An arginine on a loop of the Enterobacterales toxin YafO marks this binding site, where it pairs with an aspartate from an antibody Fv.

Target sequence: MKALWNSDSYDKFLLPVFKVKPLWETSLLNDFISYKSSQFGTIPAIFGKDDVYTEPNSIVSSRLYHIHLMTGESDRKGKNKQNWTSNSALVYTKHIKADDVYSLLAIFPTNAHSFARNNVIMKELASYANKFHKNPNP

Starting Fv: VH: QITLKESGPTLVKPTQTLTLTCTFSGFSRPFSFIDASWIRQPPGKALEWLASILFNNKKAYNPSLKSRLTVTKDTSKNQVVLTMTNMDPVDTATYYCAREFVPDFDYWGQGTLVTVSS VL: DIQMTQSPSSLSTSVGDRVTITCRASQDISGWLAWYQQKPGKAPKLLIYDATSLESGVASRFSGSGSGTDFTFTISSLQPEDVATYFCQQQSGNPYTFGQGTKLEIK

The predicted pose of the binder on its target:
């Protein structure tokens, strides 16, 4: 099990968030590793719905996923955390070839729904994911 | 080493439905994780992407041909199947299957020439 | 549809020469472009992805450059085995579209 902040996306999509929330760089990474290592058996309190981006259609092959971050404005419907939504997201991808290797690409601390509709941003994140997938030794 | 092989009829009559099968072999990952595409090349002309079927069973079709195309994946047989309805002489082409890898086509079958004539 | 226009449509040159082929997209595709080689009777072979990145196992004499709408494919020193048709493909929009190709021959 391996997870790293993506080096290509870091300065634009991660560092500005970590300057405001410096503890997140360690805590979110540790939570993500715990979450994926447990095969969804242990879901950190900050994580809600975890799903794949399906729009725009042109980026679906890049396998971009997002986890809702349960901060501020959020919706907790029942006990199933897969139904918990918010306007904050952690964007990641899983390596297509390597076993259990992840790249964490972006954090949208607010306005995650608006960013998901921004085709320029989503294509940019998709290109970083594509480069990660083509690396045979991630 | 992943290999792909197209199979199906080489001659169809106008209005008939074409069904082509792409069989994958030599892959090291479960077939359900493989993204696959169909691309055709009319004689002497540019390649034309037809359809893709992706790891999450998401399907994408060339909008100009969408009403005529169906793509499916059979994981038990390691096959991807293309169906194209209402064939016309302008659809005469070599039909390729390819592995789509983010979003490039890095492995291709040898192709099969399909001729549409009465 | 995003149209891909290649130039030239054919090219005849000598072994050892530098070859340059261009591809223009009808709208901004950022770096979402690939280059392929196709020899007669064969399936295409991927050479360059993401506009500039060399595919694994491809000779270093092949390279790509550009972003946005204008892209260039280069063979630094033409070899006899490079006789083929070369074409670009955009991967930004639906449908994916290919250039019409550039046929490369040796004098």
């Amino acid at each position: 099990m391996k997870a790293l902040w993506n080096s290509d996306s870091y300065d634009k999509f991660l560092l500005p968030v970590f300057k405001v929330k410096p503890l997140w760089e360690t805590s979110l990474l540790n939570d993500f590793i715990s979450y994926k290592s447990s095969q969804f058996g242990t879901i950190p309190a900050i994580f809600g719905k975890d799903d794949v981006y399906t729009e725009p259609n042109s980026i679906v092959s890049s396998r971009l996923y997002h986890i809702h971050l349960m901060t501020g404005e959020s919706d907790r419907k029942g006990k199933n955390k897969q139904n918990w939504t918010s306007n904050s997201a952690l964007v990641y991808t899983k390596h297509i070839k390597a076993d259990d290797v992840y790249s964490l690409l972006a954090i949208f601390p607010t306005n995650a729904h608006s960013f998901a509709r921004n085709n320029v941003i989503m294509k940019e994140l998709a290109s970083y994911a594509n480069k990660f997938h083509k690396n045979p030794n991630p | 080493q992943i290999t792909l092989k197209e199979s199906g009829p080489t001659l169809v009559k106008p209005t008939q439905t074409l069904t082509l099968t792409c069989t994958f072999s030599g892959f090291s990952r479960p077939f359900s994780f493989i993204d696959a595409s169909w691309i055709r090349q009319p004689p002497g002309k540019a390649l034309e992407w037809l359809a893709s079927i992706l790891f999450n069973n998401k399907k994408a079709y060339n909008p100009s041909l969408k009403s005529r195309l169906t793509v499916t994946k059979d994981t038990s047989k390691n096959q991807v199947v293309l169906t194209m309805t209402n064939m016309d002489p302008v659809d005469t082409a070599t039909y390729y299957c390819a592995r789509e890898f983010v979003p490039d086509f890095d492995y291709w079958g040898q192709g099969t020439l399909v001729t549409v004539s009465s | 549809d995003i149209q891909m226009t290649q130039s030239p449509s054919s090219l005849s040159t000598s072994v050892g020469d530098r070859v340059t082929i261009t591809c223009r997209a009808s709208q901004d595709i950022s770096g979402w472009l690939a280059w392929y080689q196709q020899k007669p009777g064969k399936a295409p072979k991927l050479l360059i992805y993401d506009a500039t990145s060399l595919e694994s196992g491809v000779a270093s004499r092949f390279s790509g450059s550009g972003s946005g709408t204008d892209f260039t494919f280069t063979i630094s020193s033409l070899q006899p085995e490079d006789v083929a048709t070369y074409f670009c493909q955009q991967q930004s929009g639906n449908p994916y579209t290919f250039g019409q190709g550039t046929k490369l021959e040796i004098k």

Nothing here is measured in a laboratory: structures and outcomes alike are computed. The prefixes H: and L: mark the binder's heavy and light chains, and unprefixed residues belong to YafO. Numbering is sequential along each chain.

Would swapping the running best, here the starting Fv, for L:Tyr49→Pro improve predicted binding? This framework tyrosine rests against Lys134.

Prediction: No, it's a lateral change, and the tyrosine stays. Proline only grazes Lys134, which suggests that the ring's contact contributes little.

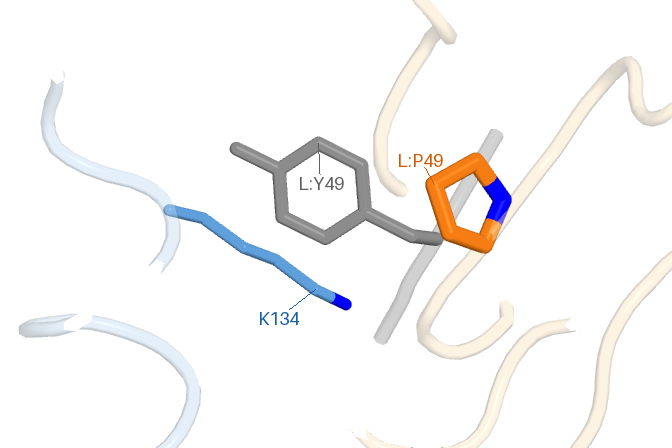
L:Tyr49→Pro beside Lys134, with the old side chain gray, the new one orange and the target blue. Only one of the repeated predictions is pictured each time, with dashes for its possible hydrogen bonds; the text goes by what most predictions agree on, which may be fewer bonds.

Is H:Phe101→Trp + L:Gln91→Asn expected to gain affinity? The CDR-H3 phenylalanine nestles among Ile96, Lys97, His133 and Lys134, while the CDR-L3 glutamine brushes Ser58.

Prediction: No, it reduces modelled affinity, and the pair is dropped. The mutant cannot be placed reliably on YafO. Tryptophan may be too bulky for that niche, but the two mutations' effects cannot be separated.

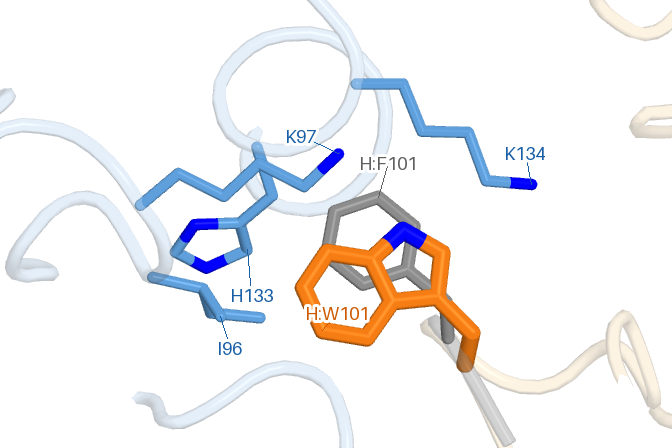
H:Phe101→Trp among Ile96, Lys97, His133 and Lys134.

Suppose H:Val102→Arg + H:Asp104→Glu is swapped into CDR-H3. Would that be an upgrade for predicted binding? The valine lies against Asn130 and His133, and the aspartate forms a salt bridge with Lys134.

Prediction: No, a large downgrade, so neither is kept. No dependable bound arrangement emerges. A long cation may fit poorly near this basic helix, or glutamate may misalign the salt bridge.

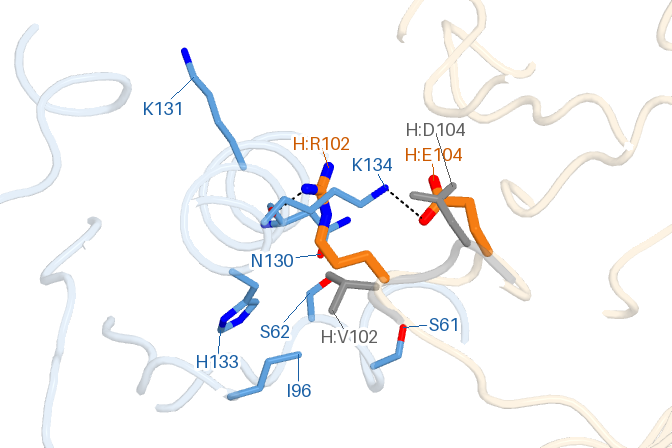
H:Val102→Arg + H:Asp104→Glu near Asn130, His133 and Lys134.

Is modelled binding impaired by L:Tyr96→Val? This CDR-L3 tyrosine makes only glancing contact with Ser61.

Prediction: No, it's preserved, and without a gain the running best stands. Valine has no lasting contact. Elsewhere, H:Phe55 meets Val60, and H:Lys58 gains a hydrogen bond to the Thr54 backbone and a salt bridge with Glu55. The tyrosine ring seems dispensable in this background.

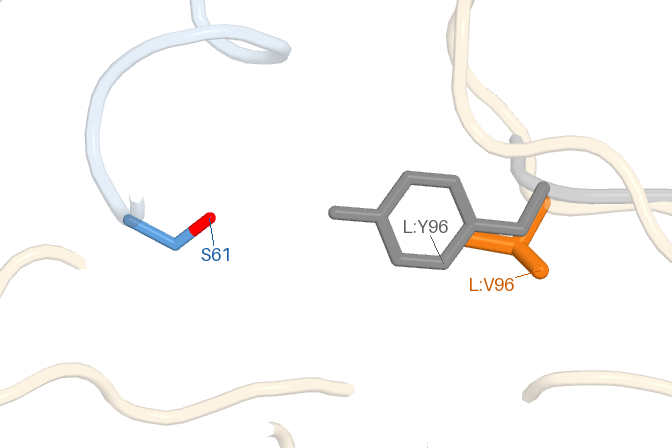
L:Tyr96→Val beside Ser61.

For predicted binding, is L:Ser92→Tyr an upgrade or a downgrade? This CDR-L3 serine hydrogen-bonds through its backbone to Ser58 and Lys123, and through its hydroxyl to Lys123.

Prediction: An upgrade, and the mutant becomes the running best. Tyrosine keeps both backbone bonds and trades the side-chain bond for packing against Lys123. A ring along the lysine's hydrocarbon stem is plausibly worth more than a hydrogen bond that water could also supply.

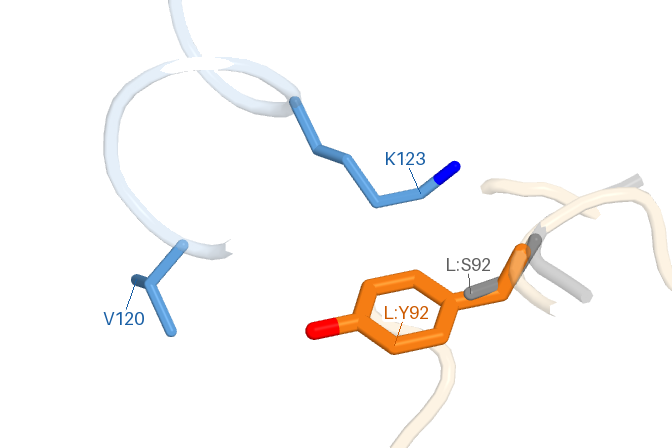
L:Ser92→Tyr beside Val120 and Lys123.

Would adding H:Phe33→Tyr + L:Tyr92→Arg to the running best improve predicted binding? The CDR-H1 phenylalanine bonds to Arg63 through its backbone, and the tyrosine engages Ser58 and Lys123.

Prediction: No, a severe setback, and both are discarded. The complex is too uncertain to read contacts from. Repulsion between the new arginine and Lys123 is a reasonable suspect, though the heavy-chain mutation may share the blame.

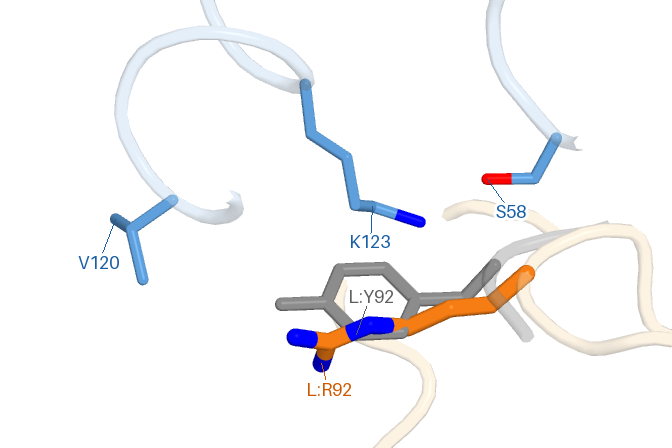
L:Tyr92→Arg near Ser58, Val120 and Lys123.

Does H:Asp104→Tyr + L:Trp32→Gln bring a computed gain in affinity? The aspartate pairs with Lys134, and the CDR-L1 tryptophan covers Lys123, Ala126 and Ser127 on the same helix.

Prediction: No, predicted affinity falls sharply, and the running best is unchanged. The mutant's placement is unreliable. It gives up both a complementary charge and a broad ring, and either loss could matter.

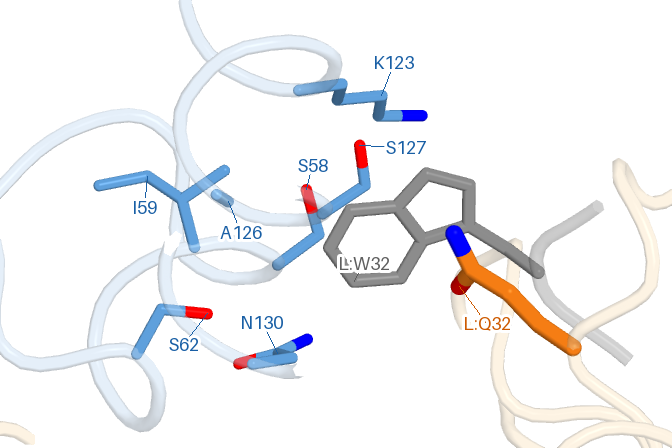
L:Trp32→Gln facing Lys123, Ala126 and Ser127.

Suppose H:Glu100→Asp is swapped in. Would modelled binding benefit? This CDR-H3 glutamate only just reaches Ser61.

Prediction: No, a downgrade, so glutamate stays. The shorter acid has no stable target contact, while the H:Phe101 backbone gains a hydrogen bond to Lys134 and L:Trp32 gains one to Ser127. These contacts do not explain the decline.

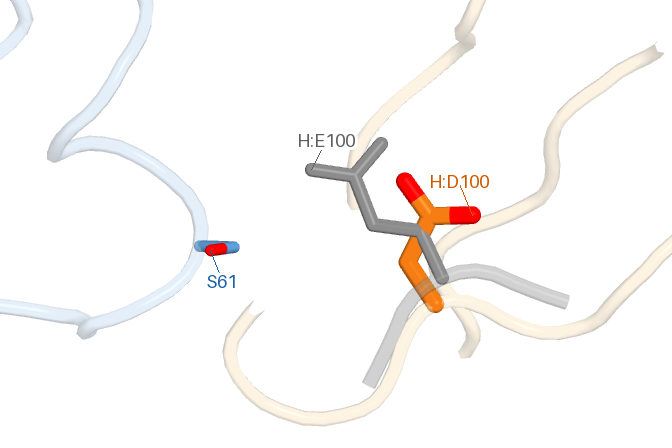
H:Glu100→Asp beside Ser61.

Is predicted binding impaired by H:Phe101→Leu? In the running best, the ring presses against Ile96, Lys97 and Lys134.

Prediction: Yes, badly, and phenylalanine is retained. Leucine holds only Ile96, although H:Lys58 picks up packing with Asn57. Being hydrophobic is apparently not enough here: a flat ring spans the gap between loop and helix better than a smaller, branched side chain.

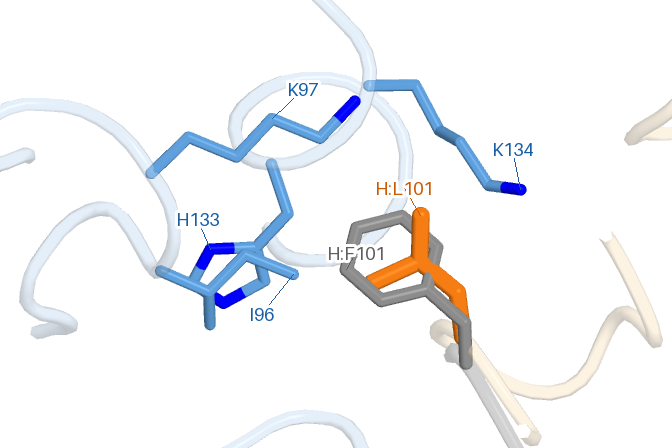
H:Phe101→Leu among Ile96, Lys97, His133 and Lys134.

For computed binding, is L:Gly93→Asp an upgrade or a downgrade? This CDR-L3 glycine has no persistent contact with YafO.

Prediction: An upgrade, carried forward into the running best. Aspartate merely skims Ser58, too little to explain the gain. It might stiffen the loop or complement the nearby positive charge of Lys123.

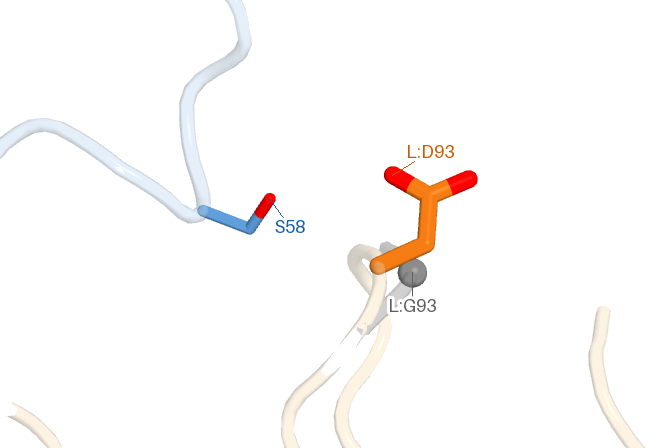
L:Gly93→Asp beside Ser58.

Would swapping the running best for the H:Asp35→Lys mutant improve predicted binding? This CDR-H1 aspartate is the salt-bridge partner of Arg63.

Prediction: No, a major setback, and the aspartate stays. Lysine leans on Ser61 instead. Hydrogen bonds appear from H:Glu100 to Ser61 and from the H:Val102 backbone to Lys134, but H:Lys58 loses its polar links to Thr54, Glu55 and Asn57. Reversing the charge opposite Arg63 probably turns attraction into repulsion and unsettles the neighboring loop.

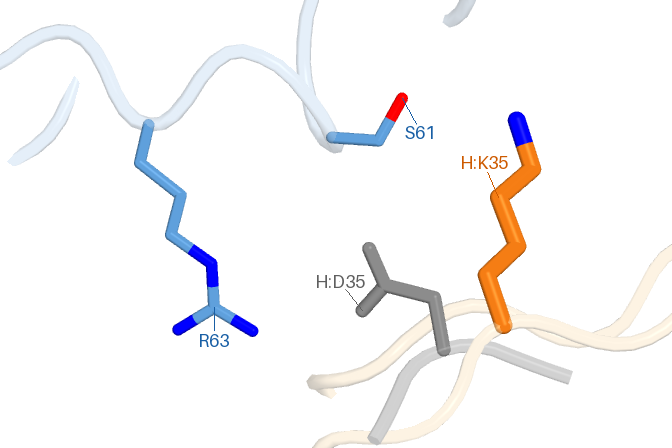
H:Asp35→Lys near Ser61 and Arg63.

Is H:Lys58→Phe predicted to be a gain-of-affinity mutation? This CDR-H2 lysine hydrogen-bonds to Asn57 and the Thr54 backbone, forms a salt bridge with Glu55 and touches Val60.

Prediction: Yes, modelled affinity improves, making this the running best. Phenylalanine lies across Thr54, Asn57 and Val60, while H:Leu54 settles against Ser61 and L:Tyr96 against Ser58. Surface polar bonds often yield little net energy, so covering this partly nonpolar patch may pay better.

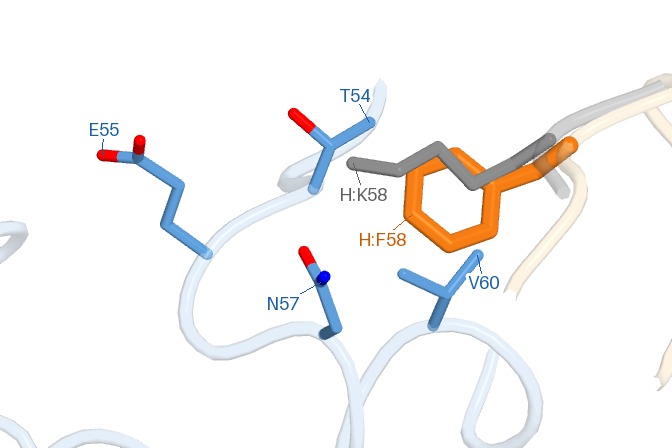
H:Lys58→Phe with Thr54, Glu55, Asn57 and Val60.

Is computed binding impaired by H:Val102→His? The valine now sits against Asn130, His133 and Lys134.

Prediction: Yes, severely, so valine remains. Histidine touches Ser61, Arg63, Ile96, Asn130 and His133, and hydrogen-bonds to Arg63 and the Ser61 backbone. H:Glu100 also bonds to Ser61. However, H:Arg29 loses its salt bridge with Asp99, and L:Trp32 its packing with Ser127. The larger side chain may act as a wedge, gathering local contacts at the expense of the wider fit.

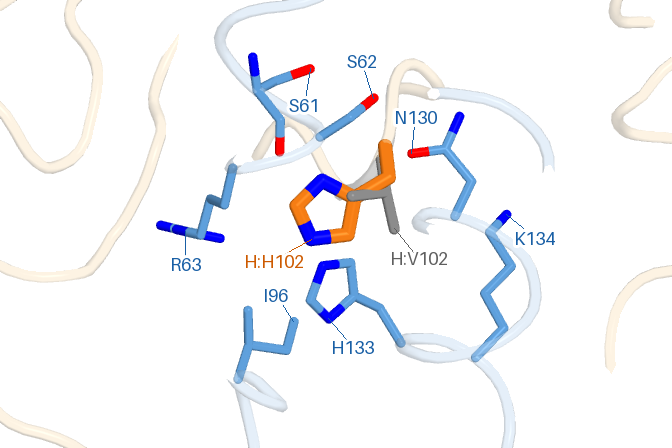
H:Val102→His among Ser61, Arg63, Ile96, Asn130, His133 and Lys134.

With L:Asp93 and H:Phe58 now in place, is H:Phe101→Leu an upgrade or a downgrade for predicted binding? The ring still contacts Ile96, Lys97 and Lys134.

Prediction: A downgrade, milder than before but again rejected. Leucine makes a backbone hydrogen bond to Lys134 yet packs only against Ile96. A loss in two backgrounds strengthens the case for phenylalanine's shape.

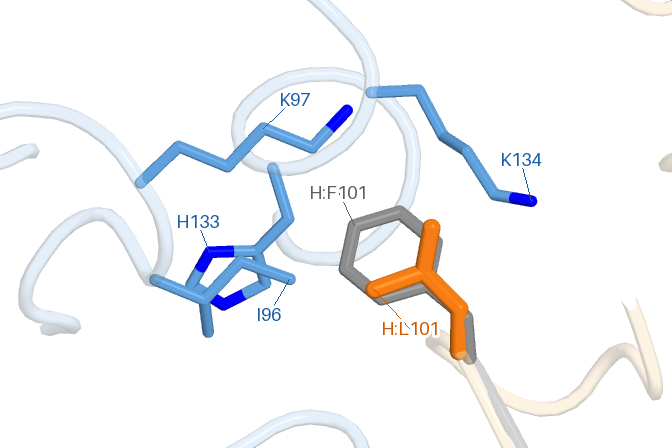
H:Phe101→Leu with Ile96, Lys97, His133 and Lys134.

Would adopting L:Trp32→Ser improve modelled binding? The tryptophan spreads over Lys123, Ala126 and Ser127.

Prediction: No, a large setback, and tryptophan is kept. Serine has no consistent hold on YafO. Salt bridges form from L:Asp50 to Lys134 and from L:Asp93 to Lys123, and the H:Val102 backbone bonds to Lys134. Meanwhile, H:Arg29 lets go of Lys97, and L:Gln91 loses its backbone bond to Lys123. The new ion pairs seem unable to replace a ring covering the helix.

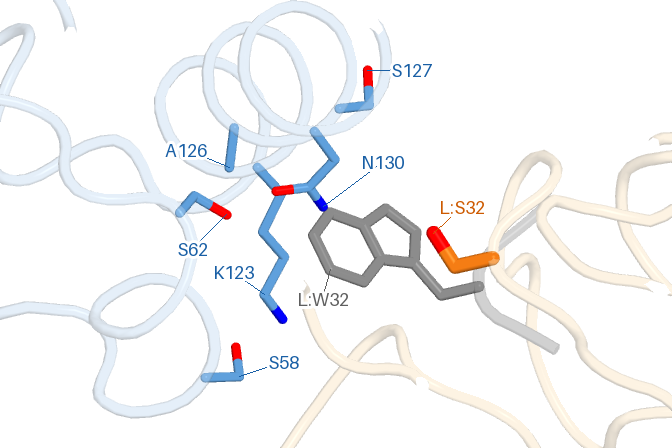
L:Trp32→Ser facing Lys123, Ala126 and Ser127.

Is H:Phe33→Asp + H:Asn56→Lys expected to raise affinity? The phenylalanine's backbone bonds to Arg63, and the CDR-H2 asparagine lightly touches Val52 and Val60.

Prediction: Yes, computed affinity improves, and both join the running best. Aspartate keeps the backbone bond, and lysine rests against Tyr65. H:Phe55 and H:Phe58 now reach Val52, with the latter leaving Asn57. Negative charge near Arg63 or the added packing could be responsible, and neither mutation can be credited alone.

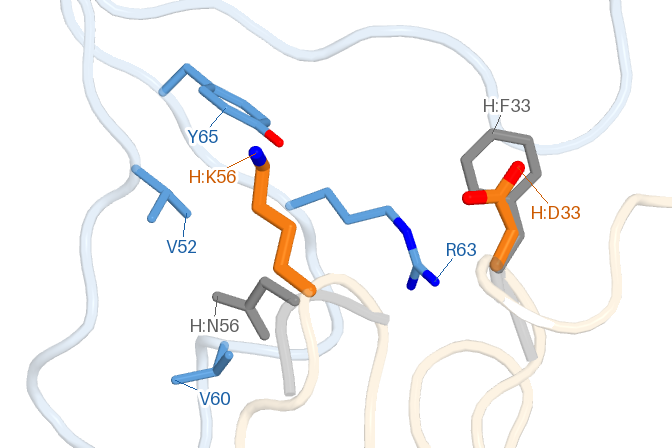
H:Phe33→Asp + H:Asn56→Lys near Val52, Val60, Arg63 and Tyr65.

Suppose L:Trp32→Tyr is swapped in. Would that be an upgrade for predicted binding? The tryptophan's partners remain Lys123, Ala126 and Ser127.

Prediction: No, more of a wash, so the running best stands. Tyrosine lies against Lys123 and Ser127 and hydrogen-bonds to their backbones. H:Arg29 loses its bonds to the Ile96 and Lys97 backbones and comes close to the like-charged Arg63. Set beside serine, this suggests that another aromatic ring can do tryptophan's job.

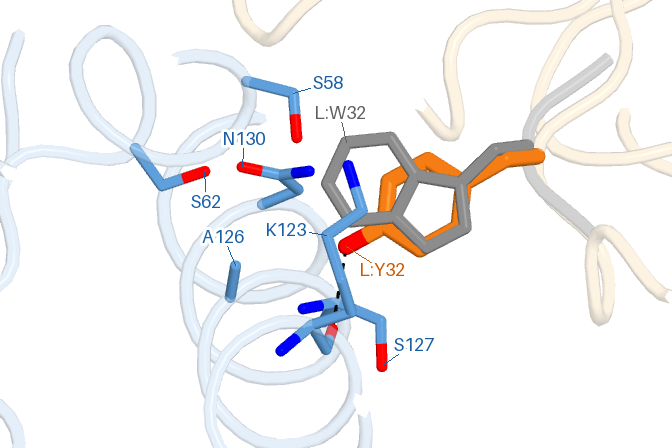
L:Trp32→Tyr facing Lys123, Ala126 and Ser127.

The best design overall carries H:Phe33→Asp + H:Asn56→Lys + H:Lys58→Phe + L:Ser92→Tyr + L:Gly93→Asp. It ranks far above the start in predicted binding, and its interface is modelled with confidence.

Final Fv: VH: QITLKESGPTLVKPTQTLTLTCTFSGFSRPFSDIDASWIRQPPGKALEWLASILFKNFKAYNPSLKSRLTVTKDTSKNQVVLTMTNMDPVDTATYYCAREFVPDFDYWGQGTLVTVSS VL: DIQMTQSPSSLSTSVGDRVTITCRASQDISGWLAWYQQKPGKAPKLLIYDATSLESGVASRFSGSGSGTDFTFTISSLQPEDVATYFCQQQYDNPYTFGQGTKLEIK

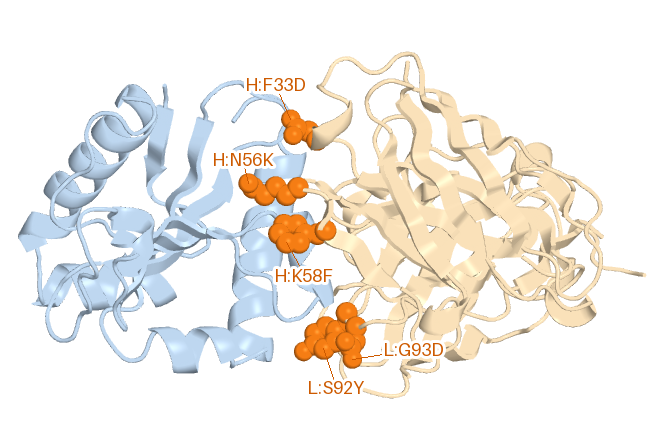
The final complex, with YafO pale blue, the binder pale orange and the side chains that differ from the start as orange spheres.

Against YafO, the predictions favor aromatic rings over lysine stems and small nonpolar patches: phenylalanine at H:101 between the Ile96 loop and Lys134, tryptophan or tyrosine at L:32 along the helix, tyrosine at L:92 on Lys123, and phenylalanine at H:58 over Val60. They also favor an acid at H:35 opposite Arg63, a compact valine at H:102 and, for less evident reasons, aspartate at L:93 and glutamate at H:100. H:Asp33 and H:Lys56 are supported as a pair, and the case for keeping H:Asp104 opposite Lys134 likewise rests on double mutants. L:49 and L:96 each tolerate the one replacement tried.

The predictions disfavor positive charge at H:35, extra bulk at H:102, and loss of the ring at H:101 or L:32. Added hydrogen bonds and salt bridges appear even in some of the poorest mutants, so the fit of these anchor residues looks like the better guide.